Designing a nanobody against a Porphyromonadaceae oxidoreductase

The target is the coenzyme F420-dependent NADP oxidoreductase from Porphyromonadaceae, or possibly one domain of it: MTAERIVLLGAGRLATHLSRALKAYAPERRIVQIYSPGGHSARRLAESLGDDVQVASRVDELDRTADCYLFAVPDTAIAEVAESLSVHSIGGDALWVHVSGATPLEALSLGHRDAAVLYPLQTFSEGRELDFRKVPLYLEGATPEAKTAVEALGRELSDVVSWATSEQRQVLHIAAVVACNFSNYLIGRAESLLVAQGLPPKAILPLLDEMNEKLHHLPAVEAQTGPAQRGDKETIRRHQAFLIKSGEAELAALYDELSTAIQHIYGAISR

The starting nanobody, numbered sequentially along its chain: EVQLVESGGGVVQPGGSLRLSCVASRIISRLTRVAWYRQTPGNQRDWLATIILDGSTRYADSVKGRFTVSRDNAKNTVYLQMNSLRPEDTALYYCRDRQHDYWGQGTLVTVSS

All structures and binding effects here are computed predictions, not measurements, and may be mistaken.

1. Problem: What does R58→D do in the nanobody's CDR2? Solution: Predicted affinity falls sharply. R58 donates a hydrogen bond to the backbone of target G92, which a short, acidic aspartate is ill suited to replace. The variant has no reliable pose, so the starting design remains the current lead.

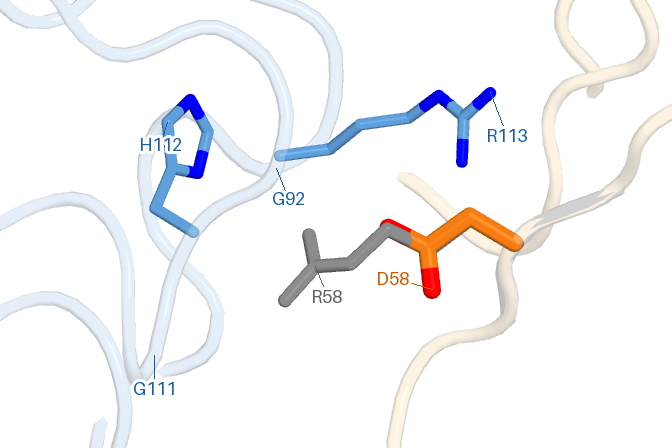
R58→D overlaid on the earlier pose near target G92 and R113, with the old side chain gray, the new one orange and target residues blue. Throughout, dashed lines are the polar contacts of just the one model drawn; some don't hold up in repeat predictions, and the text doesn't count them.

2. Problem: How does R33→T + T50→R, spanning CDR1 and CDR2, fare? Solution: The calculation strongly disfavors it. Binder R33 forms salt bridges with target D93 and D114, while binder T50 hydrogen-bonds to that same D93. An arginine at 50 apparently cannot make up for removing these contacts, and the pair is dropped.

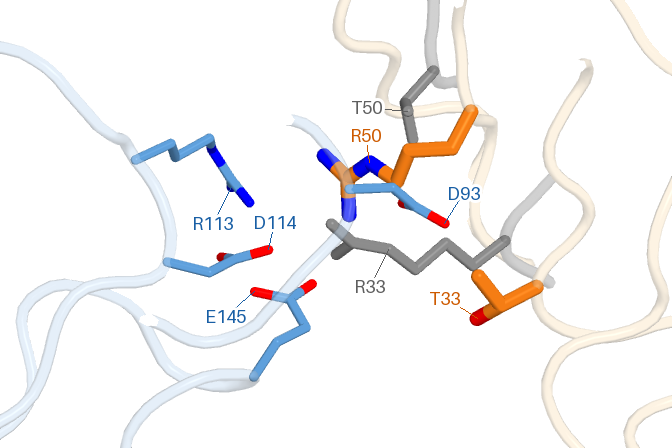
R33→T + T50→R beside target D93, R113, D114 and E145.

3. Problem: What about R33→F + D101→K, in CDR1 and CDR3? Solution: This is expected to hurt badly. Binder D101 touches target T2 and lies near the like-charged target D67, so lysine looks reasonable there. Phenylalanine, however, cannot form R33's salt bridges, which may outweigh any benefit. Neither substitution is kept.

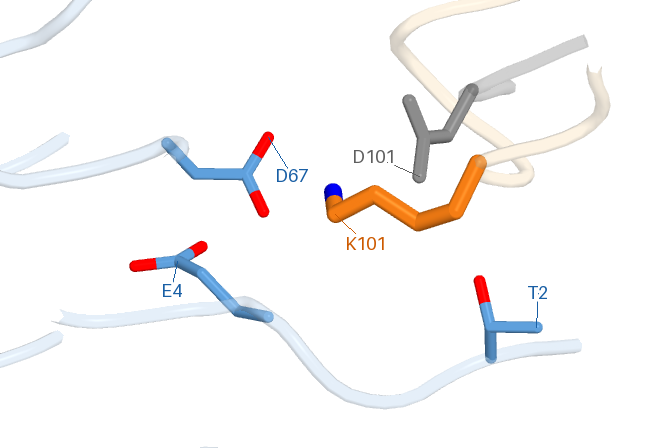
D101→K with target T2, E4 and D67.

4. Problem: What happens with R33→G alone? Solution: Predicted affinity drops steeply, and the current lead stands. Glycine removes the side chain that reaches target D93 and D114, while also loosening the backbone. Losing this arginine could by itself account for rounds 2 and 3.

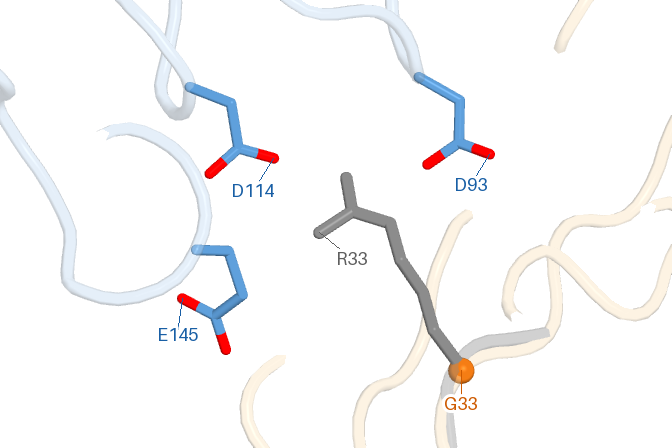
R33→G overlaid on the earlier pose near target D93, D114 and E145.

5. Problem: How does T50→R + R96→S, in CDR2 and CDR3, compare? Solution: It is heavily disfavored by the calculation and set aside. Binder R96 pairs with target D67 and hydrogen-bonds to the backbone of target T65. Serine is uncharged and probably too short for either job, while arginine at 50 may crowd target D93.

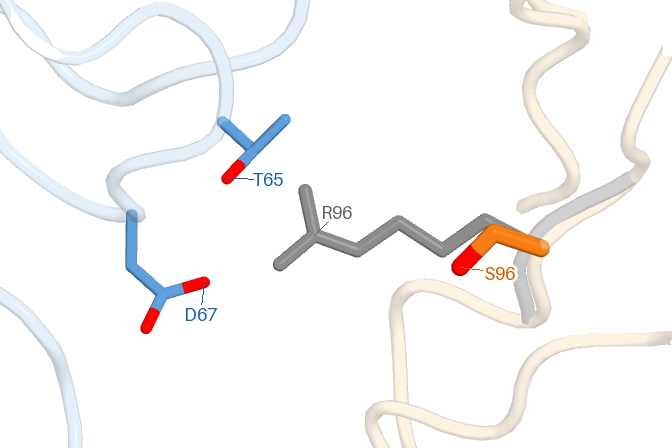
R96→S overlaid on the earlier pose near target T65 and D67.

6. Problem: What follows from S56→G + R98→K, in CDR2 and CDR3? Solution: Predicted affinity is about unchanged. Binder position 56 makes no lasting contact either way. K98 retains the salt bridges to target D67 and D93 and the hydrogen bond to the latter's backbone, suggesting that positive charge is what counts. Elsewhere, binder R58 gains a salt bridge to target E145, binder R33 loses target D114, and binder D101 no longer sits close to target D67. The current lead stays.

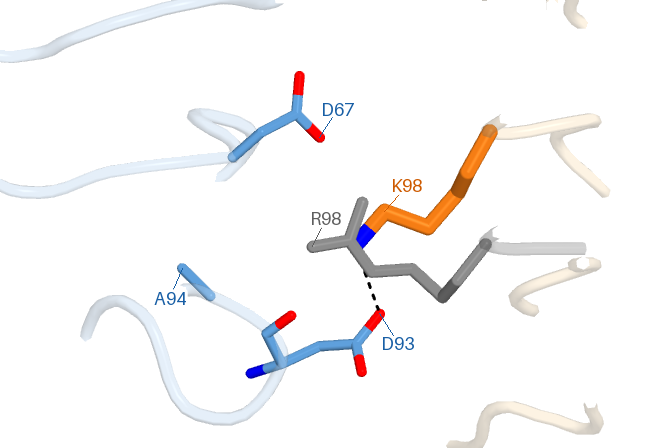
R98→K with target D67, D93 and A94.

7. Problem: What does R96→K + R98→L do to CDR3? Solution: The pair is expected to hurt a great deal and is discarded. Lysine preserves the charge at 96, but leucine leaves a hydrocarbon where R98 bridges target D67 and D93. That is the likelier culprit, although neither substitution is tested alone.

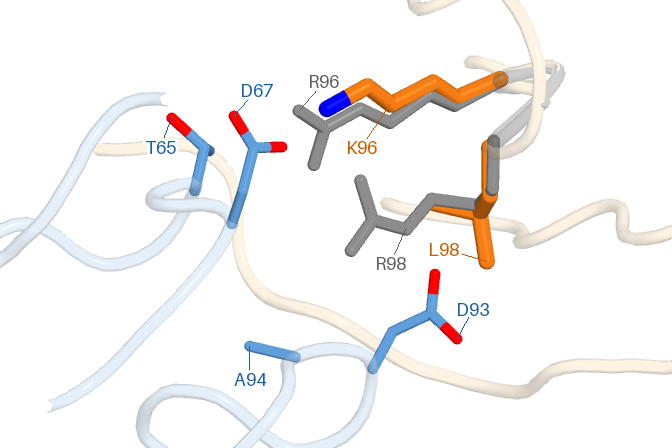
R96→K + R98→L overlaid on the earlier pose near target T65, D67, D93 and A94.

8. Problem: And R58→Y + R98→N? Solution: Predicted affinity plunges, so the current lead holds. Both new side chains can donate hydrogen bonds, but neither is charged. Tyrosine may miss the backbone of target G92, and asparagine cannot replace R98's salt bridges to target D67 and D93.

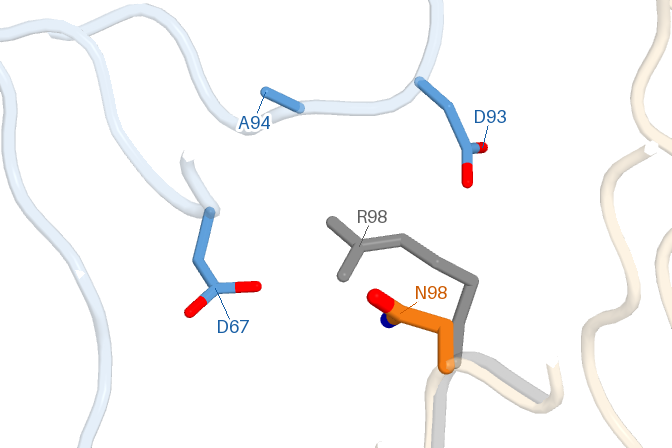
R98→N overlaid on the earlier pose near target D67, D93 and A94.

9. Problem: How does R58→L fare on its own? Solution: The calculation disfavors it by a wide margin, and R58 stays. Leucine's side chain cannot hydrogen-bond to target G92. Since it is neutral, round 1 probably reflects the loss of arginine and not simply the arrival of an acid.

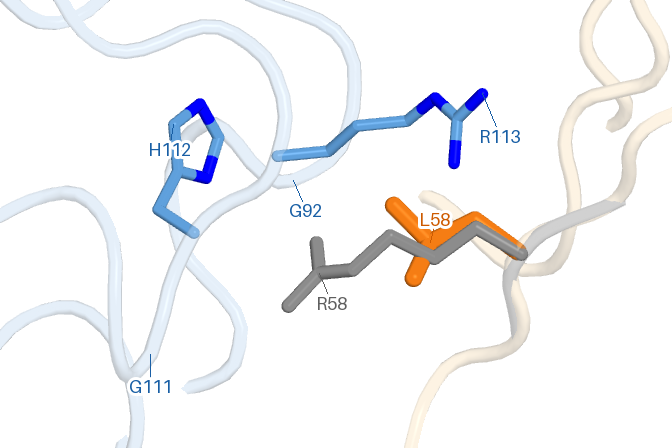
R58→L overlaid on the earlier pose near target G92, G111, H112 and R113.

10. Problem: What comes of A35→R + T50→M, in CDR1 and CDR2? Solution: A large loss of affinity is predicted, and both are dropped. Binder A35 only grazes target D93, and binder T50 rests against it. Longer side chains may overfill this space, but without a dependable pose that remains a guess.

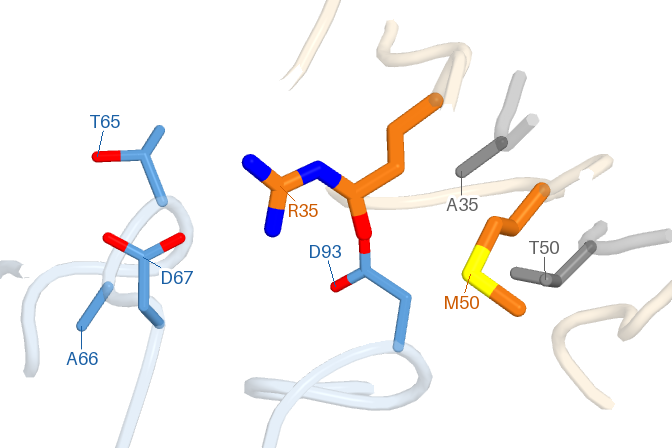
A35→R + T50→M with target T65, A66, D67 and D93.

11. Problem: What does I52→Y + S56→N do in CDR2? Solution: Predicted affinity rises. Binder I52 only brushes target R113 and E145, whereas tyrosine lies against that arginine, a natural partner for an aromatic ring. Position 56 still has no consistent contact, so tyrosine is the more plausible contributor, though it is not isolated. The pair enters the current lead.

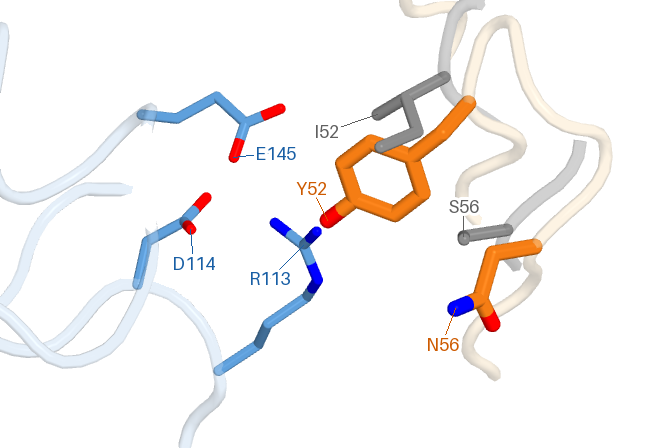
I52→Y + S56→N with target R113, D114 and E145.

12. Problem: How does R96→K + R98→Q fare on this background? Solution: It is strongly disfavored by the calculation and left behind. Glutamine is polar but cannot balance the charges of target D67 and D93. As in round 7, lysine at 96 may also contribute, perhaps by missing the backbone of target T65.

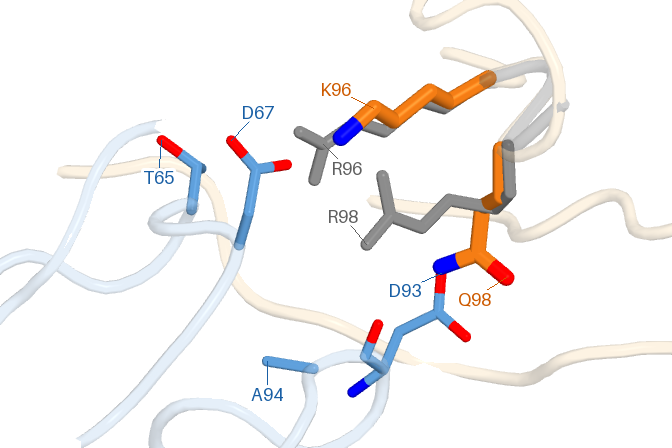
R96→K + R98→Q overlaid on the earlier pose near target T65, D67, D93 and A94.

13. Problem: What about R30→S + T50→I, in CDR1 and CDR2? Solution: This is expected to help, and it becomes the current lead. Binder position 30 has no stable contact before or after. I50 trades threonine's hydrogen bond for close packing against target D93. That aspartate loses its salt bridge to binder R33 but gains one to R96, plus a hydrogen bond and packing from the binder's framework Y37. This rearrangement may explain the gain, though R30→S could share the credit.

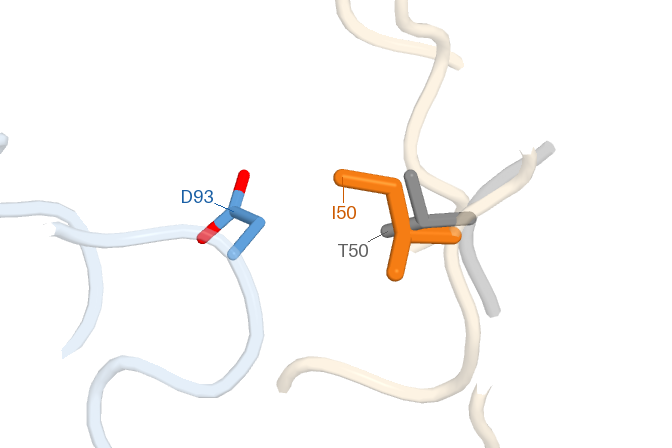
T50→I beside target D93.

14. Problem: What is the effect of R33→Y + R98→L? Solution: Predicted affinity falls a long way, and neither is adopted. Binder R33 now only skims target D114 and E145, while R98 still bridges target D67 and D93. Losing R98 seems the larger cost, but round 4 cautions against dismissing R33.

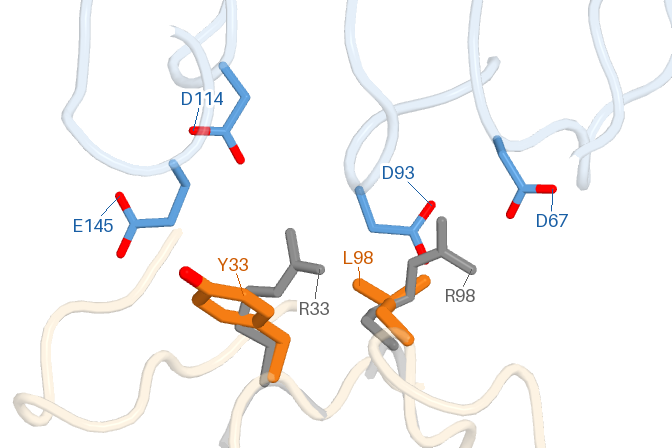
R33→Y + R98→L overlaid on the earlier pose near target D67, D93, D114 and E145.

15. Problem: What does N56→D do in CDR2? Solution: The calculation favors it, and it joins the current lead. Asparagine makes only glancing contact with target R113, whereas the similarly sized aspartate forms a salt bridge with it. With nothing else substituted, the added negative charge is the likely reason.

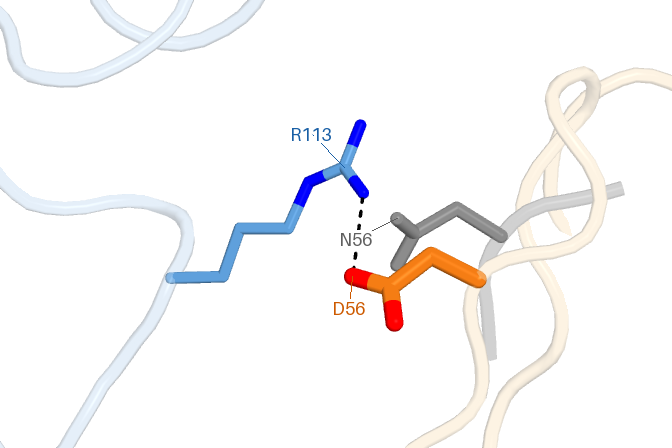
N56→D beside target R113.

16. Problem: How does I50→V + R98→L compare? Solution: It is expected to hurt severely, leaving the current lead in place. Valine offers less surface to target D93, and leucine again removes the charge facing target D67 and D93. Every variant with a neutral residue at 98 loses its reliable pose, though each also carries another substitution.

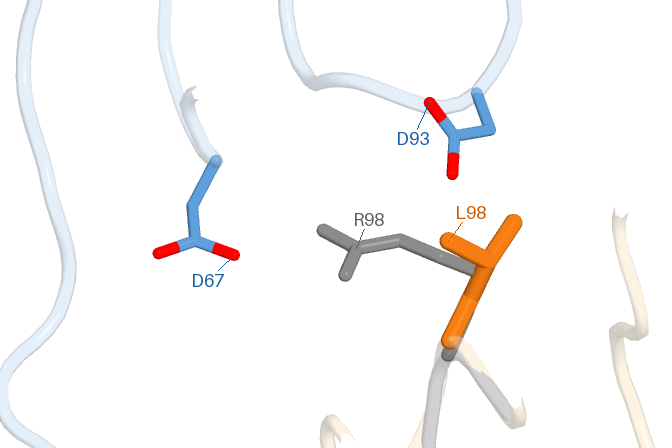
R98→L overlaid on the earlier pose near target D67 and D93.

The best design comes from round 15 and carries R30→S + T50→I + I52→Y + S56→D. Its modelled interface is confident, and its predicted affinity is far above the starting design's: EVQLVESGGGVVQPGGSLRLSCVASRIISSLTRVAWYRQTPGNQRDWLAIIYLDGDTRYADSVKGRFTVSRDNAKNTVYLQMNSLRPEDTALYYCRDRQHDYWGQGTLVTVSS

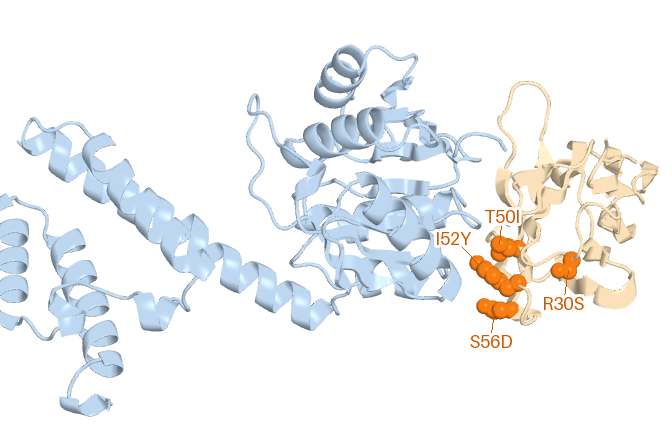
The final complex, with the target pale blue, the binder pale orange and side chains that differ from the start as orange spheres.

The predictions favor a binder that meets target D67 and D93 with positive charge, from arginine at 96 and arginine or lysine at 98. Around target D93 they favor a snug fit from binder A35, W47 and I50, with a hydrogen bond from Y37. The binder's framework supports this site: Y37 and W103 rest on target T65, Q44 hydrogen-bonds to the backbone of target L62 and R64, and D46 pairs with that R64.

At target R113, the preference is for an aromatic ring and acids. Binder Y52 lies against it and hydrogen-bonds to target D114, while binder D54 and D56 form salt bridges to the arginine. The predictions also favor keeping binder R33, which pairs with target D114, and R58, which ends up alongside target R113. They argue against replacing either arginine or neutralizing 96 or 98, and more tentatively against long side chains at 35 and 50.